Swapping side chains on a nanobody against a bacterial UPF0235 protein

The surface that this nanobody covered was a short stretch of beta strand, together with part of a second strand and the loops and helix around them. It belonged to the bacterial UPF0235 protein KC479_03170, of which the sequence here may be a single domain. All the structures below were modeled, and every verdict on binding was a prediction drawn from those models rather than a measurement.

Target sequence: MRLKVRLIPRASRDAIAGFDASGNLRIRVTAPPVNGAANAAMLKLVARRLRLAPTSVVLVQGAASRTKVLDVPLDEEAVRSRLRH

Starting nanobody: QVQLQESGGGLVQAGGSLRLSCAKSGRDDGINNIGWFRQAPGKEREFVAAINLGRGITNYADSVKGRFTILRDKGMNTAYLQMNSLEPEDTAVYYCAASNVLPSSPSDAEFWGQGTQVTVSS

A model of the two together, with the target as the first chain:
Amino acid sequence: MRLKVRLIPRASRDAIAGFDASGNLRIRVTAPPVNGAANAAMLKLVARRLRLAPTSVVLVQGAASRTKVLDVPLDEEAVRSRLRH
Amino acid sequence: QVQLQESGGGLVQAGGSLRLSCAKSGRDDGINNIGWFRQAPGKEREFVAAINLGRGITNYADSVKGRFTILRDKGMNTAYLQMNSLEPEDTAVYYCAASNVLPSSPSDAEFWGQGTQVTVSS
């Protein structure tokens, strides 16, 4: 599925903070928004939290934007279920 | 620091085929996408095709759909562009690019190859 996210870099800790009212998954990473570091940290965090291989979460849109689109090898129900626990 | 090595360009008759290759080397976590772009004389660099090395998710420009196929060898960090049914308007310098996003425009690219000439004669 295509997962809409909002990336918050330079946060106090790495965390997935749930969906907002617009359907964006809020993601916090400690990494700075330079040289793709925040994007790399986001991809690792999402893959770990969803129990997916690190290379299986693909950034498909918004490399330089706070709002991004990820392609994940799960349907939406599976994503939401794995995020609840 | 990522290095890209392109090969496979050349001269081909219209209706012919070529296969381009792009090998990615060097260490940079998160740089898992390879794209092909092209630049004809007097034109801007334009997107052709891209692939994610992990899952093989692809994207194609409308102008090449059905004629070009992008493929990967995950173990070798290599992408291939199989170009079939080549037309004179496909004549360009073809550039390999690498990025942490599946690219669709030149601004998505973080690293570029040197380019390889493809010339399609009528």

Residues are numbered sequentially along each chain, not by an antibody scheme. At the start, the nanobody's CDR2 loop met the target around V58 and D71, while its CDR3 loop lay along the target's L59, V60 and A63. Each candidate carried one or two swaps and was compared with the running best, initially the starting nanobody.

The first candidate swapped L to D at position 102, in CDR3, and was predicted to bind much more weakly than the running best. The leucine had rested against the target's V60 while its backbone formed a hydrogen bond with that of L59. With aspartate, the model could not place the nanobody reliably. A charge is costly to shield from water beside a valine, which may also have unsettled the backbone pairing.

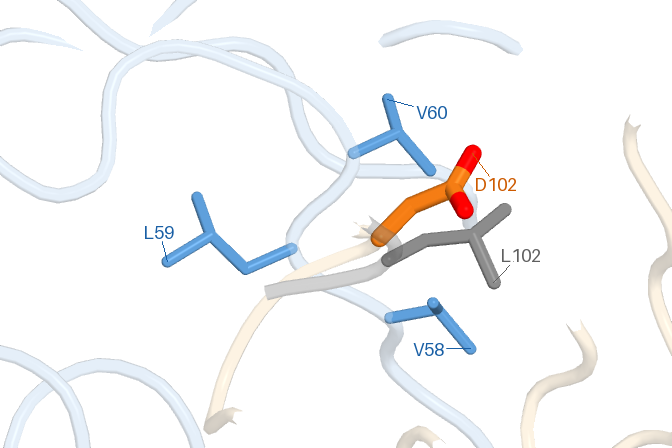
L to D at position 102, laid onto the earlier pose near target V58, L59 and V60, with the old side chain gray, the new one orange and the target's residues blue. Throughout, dashed lines are the polar contacts of just the one model drawn; the text goes by what most predictions agree on, which may be fewer bonds.

With N to F at position 100 and V to I at position 101, the modeled interface became far weaker. In CDR3, N100 had only grazed the target's G36, N39, L43, L59 and A63, whereas V101 had sat against L59, V60 and A63. No dependable pose emerged. Both swaps added bulk, so crowding was plausible, but this candidate alone could not separate their effects.

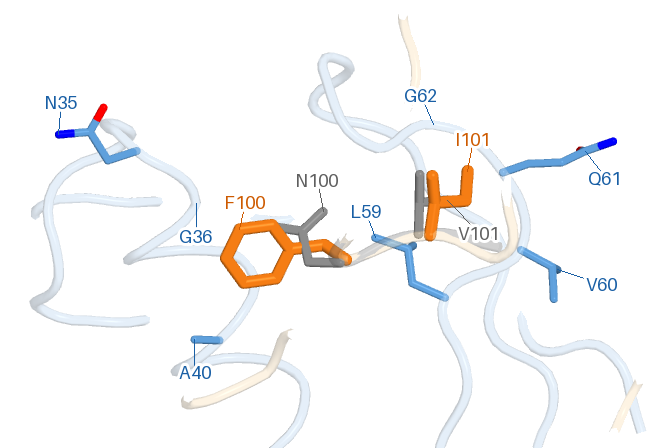
N to F at position 100 and V to I at position 101, with target residues including G36, A40, L59 and V60.

In silico, N to D at position 33 together with V to L at position 101 lowered affinity sharply. N33, in CDR1, had just brushed the target's V58, and the binding arrangement became uncertain after the swaps. A new charge near V58 could have been responsible, as could a longer side chain where valine had fitted against L59, V60 and A63.

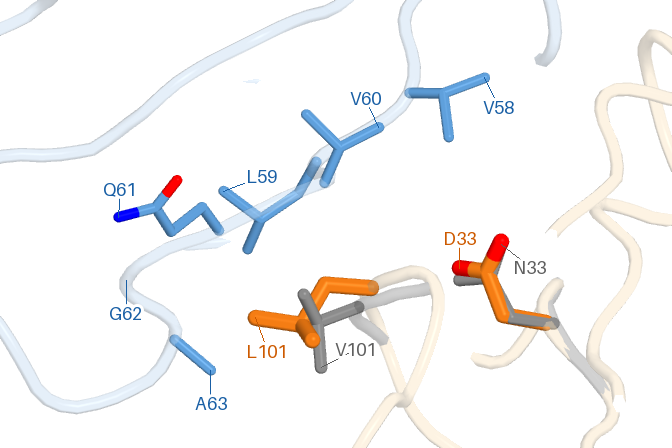
N to D at position 33 and V to L at position 101, laid onto the earlier pose beside target V58 through A63.

N to G at position 52 came out about equivalent to the running best in predicted binding. This CDR2 asparagine had leaned on the target's V58, and glycine kept no consistent contact with the target. Since the side chain could be removed at little cost, it had probably contributed little. The running best kept N52.

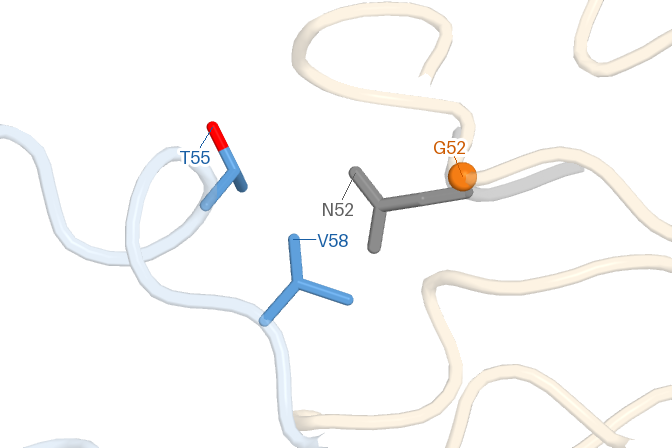
N to G at position 52, near target T55 and V58.

Under R to Y at position 55 and N to L at position 100, the computed interface weakened greatly. The nanobody's R55, in CDR2, had formed a salt bridge with the target's D71, made hydrogen bonds to the backbone of S56 and D71, and lain against S56 and P73. The candidate had no trustworthy pose. Tyrosine cannot supply arginine's positive charge, a likely cost, although the leucine replacing the lightly engaged N100 may have shared the blame.

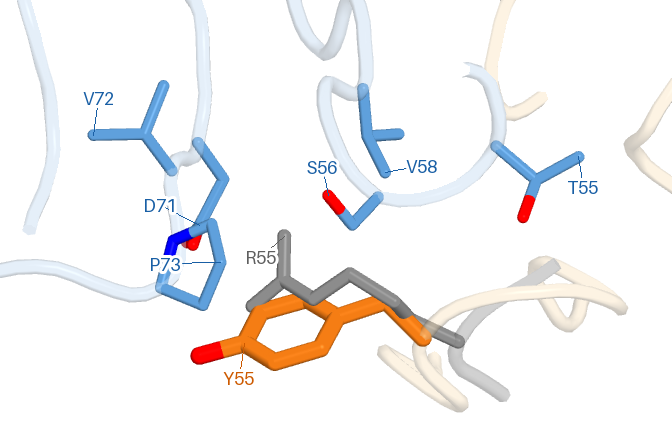
R to Y at position 55, with target residues including S56, V58, D71 and P73.

N to F at position 100, now on its own, was expected to lower affinity. The asparagine's faint contacts around the target's G36 and N39 gave way to an unresolved pose, suggesting that a loosely touching side chain need not mean room for a ring. The loss was smaller than when isoleucine had also occupied position 101, so that swap had probably added a penalty of its own.

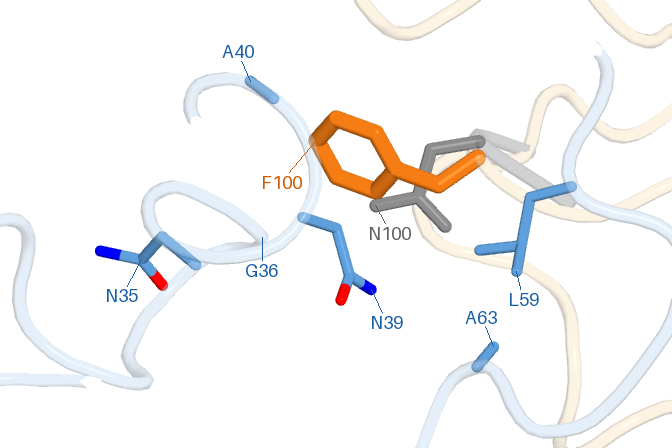
N to F at position 100, with target residues including G36, N39, A40 and L59.

I to T at position 57 gave much weaker predicted binding than the running best. The isoleucine, in CDR2, had nestled against the target's V58 and D71, and without it the model found no convincing placement. Threonine keeps the branched shape but is shorter and carries a hydroxyl, so it probably offered too little nonpolar surface to cover V58.

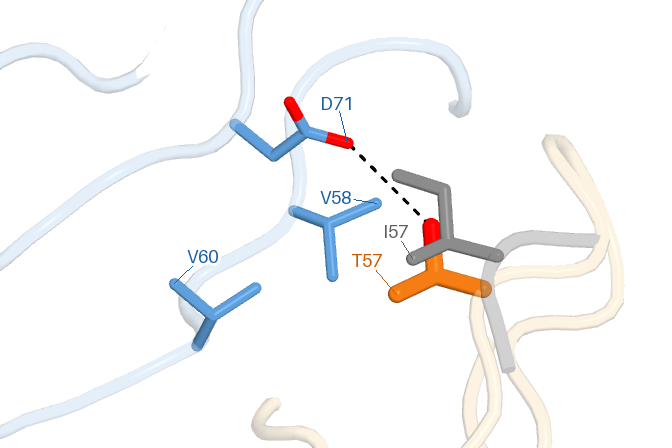
I to T at position 57, beside target V58, V60 and D71.

With G to A at position 54, the modeled interface became stronger. The glycine, in CDR2, had scarcely reached the target's T55, while alanine's methyl group settled against it. That small addition plausibly filled a gap, and alanine may also have steadied the loop by limiting its backbone freedom. This candidate became the running best, carrying A54 forward.

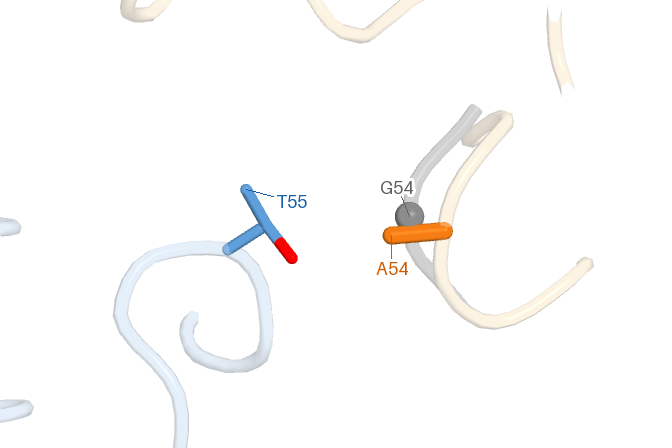
G to A at position 54, next to target T55.

In silico, I to R at position 57 cut affinity steeply. The isoleucine's contacts with the target's V58 and D71 were replaced by no reliable pose at all. Arginine might have seemed a natural partner for D71, but the nanobody's R55 already paired with it. Taken with the threonine result, this suggested that position 57 needed a hydrophobic side chain more than a polar or charged one.

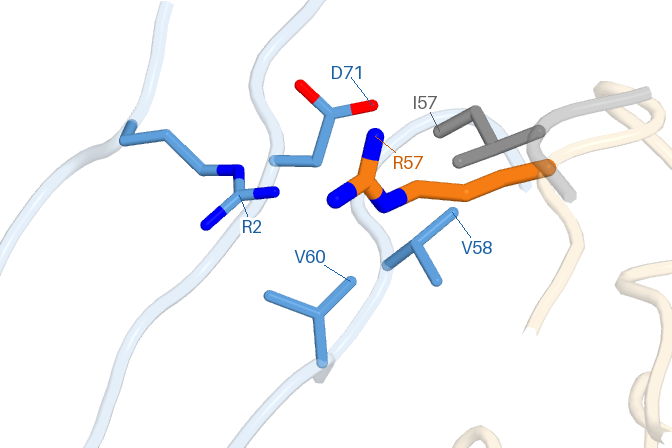
I to R at position 57, with target R2, V58, V60 and D71.

N to R at position 100 was predicted to bind more weakly than the running best. The asparagine had lightly touched the target's G36, N39, L43 and L59, whereas arginine only skimmed the loop residues N35 and G36 and gained no salt bridge. As with phenylalanine, a larger side chain seemed poorly suited to this spot.

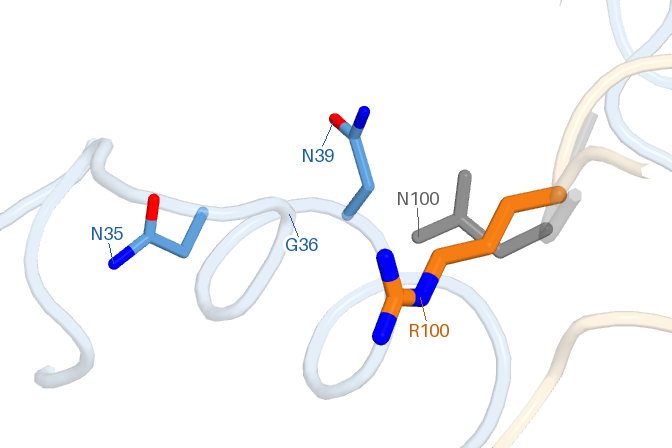
N to R at position 100, near target N35, G36 and N39.

Under A to P at position 54, the computed interface became neither stronger nor weaker to any clear degree. Proline rested on the target's T55 just as alanine had. Its compact ring apparently served the same purpose, and the loop seemed to tolerate the stiffer backbone. Alanine stayed in the running best.

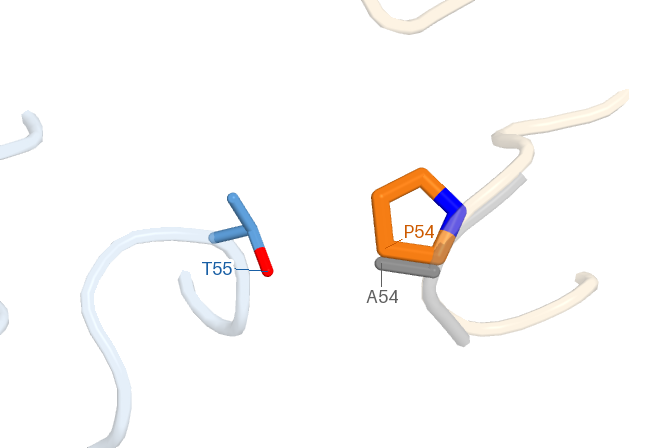
A to P at position 54, next to target T55.

V to P at position 101 was expected to lower affinity greatly. In the running best, valine lay against the target's L59 and A63, and proline touched the same residues, so the contacts did not explain the loss. One possibility was that proline, which restricts the backbone and lacks an amide hydrogen, strained CDR3 right beside the hydrogen bond made by the nanobody's L102.

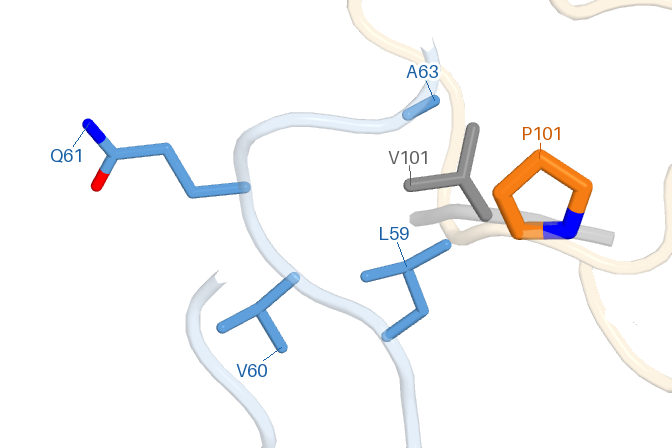
V to P at position 101, with target L59, V60, Q61 and A63.

A to L at position 54 left predicted binding far weaker than in the running best. Leucine still pressed on the target's T55, so the contacts alone again gave no explanation. Across the series, however, alanine had improved on glycine and proline had matched alanine. That pattern suggested a shallow space that rewarded a compact side chain and could not comfortably hold a longer one.

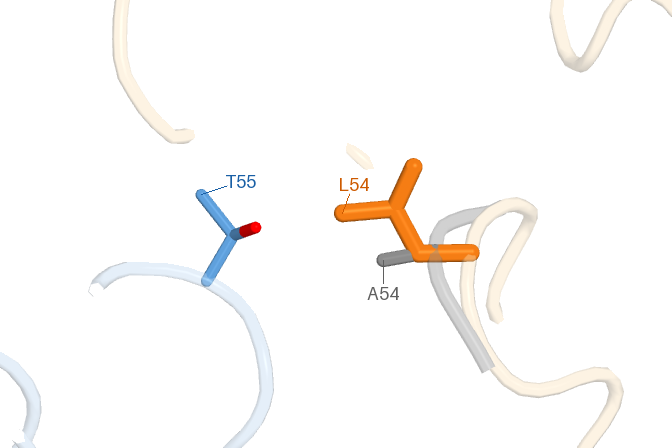
A to L at position 54, next to target T55.

With N to S at position 52 and L to I at position 102, the modeled interface became much weaker. The nanobody's N52 had touched the target's V58, and its L102 had lain on V60 while bonding to the backbone of L59. The new pose was too uncertain to read. Because glycine had been tolerated at position 52, suspicion fell on isoleucine, which branches closer to the backbone than leucine does, but neither swap was tested alone.

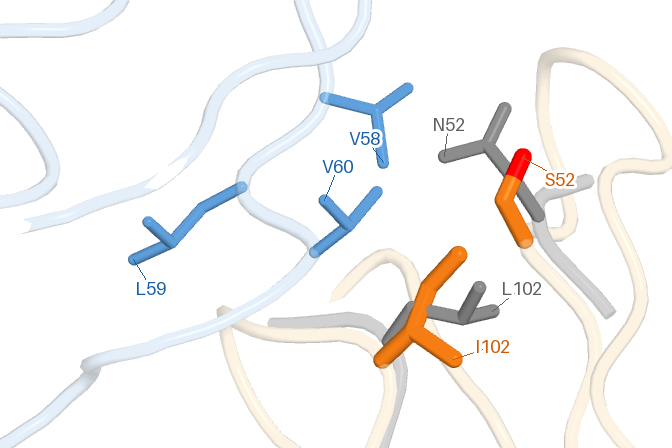
N to S at position 52 and L to I at position 102, along target V58, L59 and V60.

In silico, N to H at position 52 raised affinity for the target. Histidine lay against the target's V58, as asparagine had, and the nanobody's R55 now reached V58 too. The flat ring may have covered the valine better and helped CDR2 close around it. A position that had been dispensable could therefore still offer a gain. This candidate became the running best, with H52 joining A54.

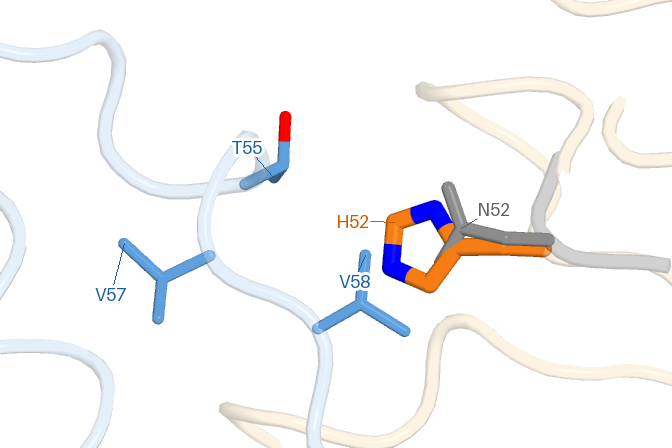
N to H at position 52, near target T55, V57 and V58.

D to E at position 29 with N to T at position 100 gave stronger predicted binding than the running best. In CDR1, D29 had formed a salt bridge with K44 on the target's helix, and glutamate preserved it. N100, which by then made a hydrogen bond to the backbone of the target's G36, gave way to a threonine that merely brushed G36, N39, A40, L43 and L59. The contacts offered no clear reason for the gain. Glutamate's longer reach or threonine's compact shape might have helped, but neither could take the credit alone. Both were carried into the new running best.

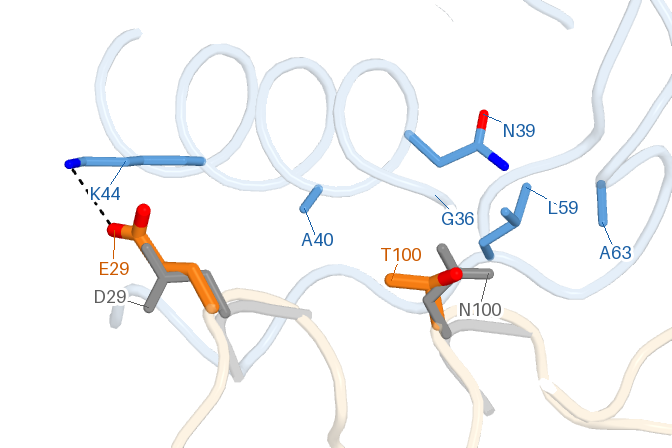
D to E at position 29 and N to T at position 100, with target residues including G36, N39, A40 and K44.

Under V to F at position 101, the computed interface weakened severely. Valine had fitted against the target's L59, V60 and A63, but with phenylalanine the model reached no credible arrangement. The ring was probably too large for a site that seemed to depend on valine's particular shape, and the running best kept V101.

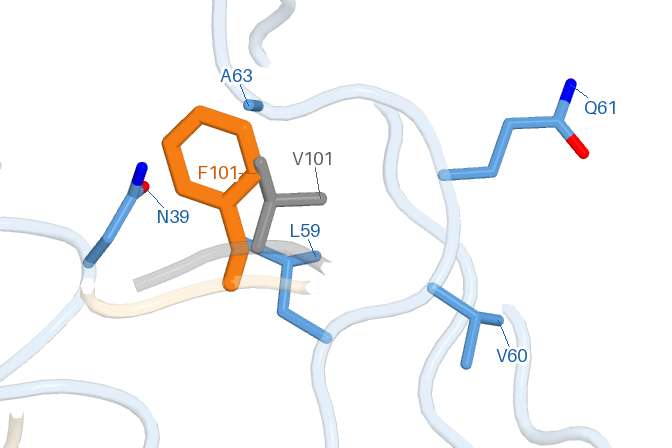
V to F at position 101, with target residues including L59, V60, Q61 and A63.

The best design overall thus combined four swaps: D to E at position 29, N to H at position 52, G to A at position 54 and N to T at position 100. It was predicted to bind far more strongly than the starting nanobody, although confidence in its modeled interface was only moderate.

Final nanobody: QVQLQESGGGLVQAGGSLRLSCAKSGRDEGINNIGWFRQAPGKEREFVAAIHLARGITNYADSVKGRFTILRDKGMNTAYLQMNSLEPEDTAVYYCAASTVLPSSPSDAEFWGQGTQVTVSS

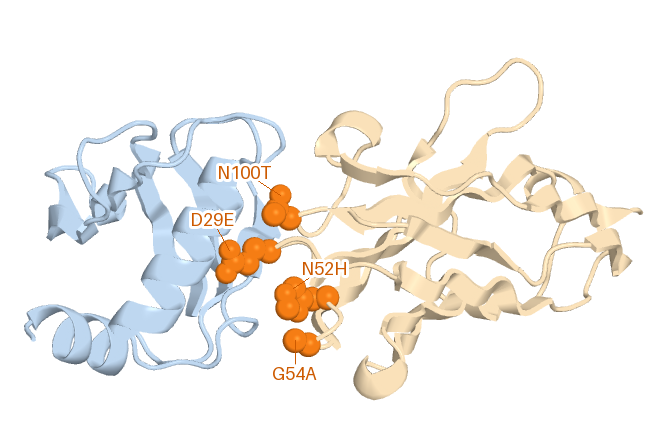
The whole final complex, with the target pale blue, the nanobody pale orange and the side chains that differ from the start as orange spheres.

The predictions favored a binder that fitted closely along the target's strand from V58 to V60. In CDR2, that meant histidine at position 52 and hydrophobic isoleucine at position 57 over V58, with arginine at position 55 paired with the target's D71. Position 54 called for compact alanine or proline against the target's T55, which the nanobody's N32 also touched in the final model. In CDR3, they favored valine at position 101 against L59, V60 and A63, and leucine at position 102, whose backbone bonded to L59. Toward the helix, glutamate at position 29, paired with the target's K44, and a small threonine at position 100 were favored as a pair.

The predictions argued against bulky side chains at binder positions 54, 100 and 101, proline at 101, polar or charged replacements at 57, and a negative charge at 102. Replacing the binder's R55 also looked risky, though that was tried only alongside another swap. On this surface, the models favored modest refinements of fit around an undisturbed hydrophobic center.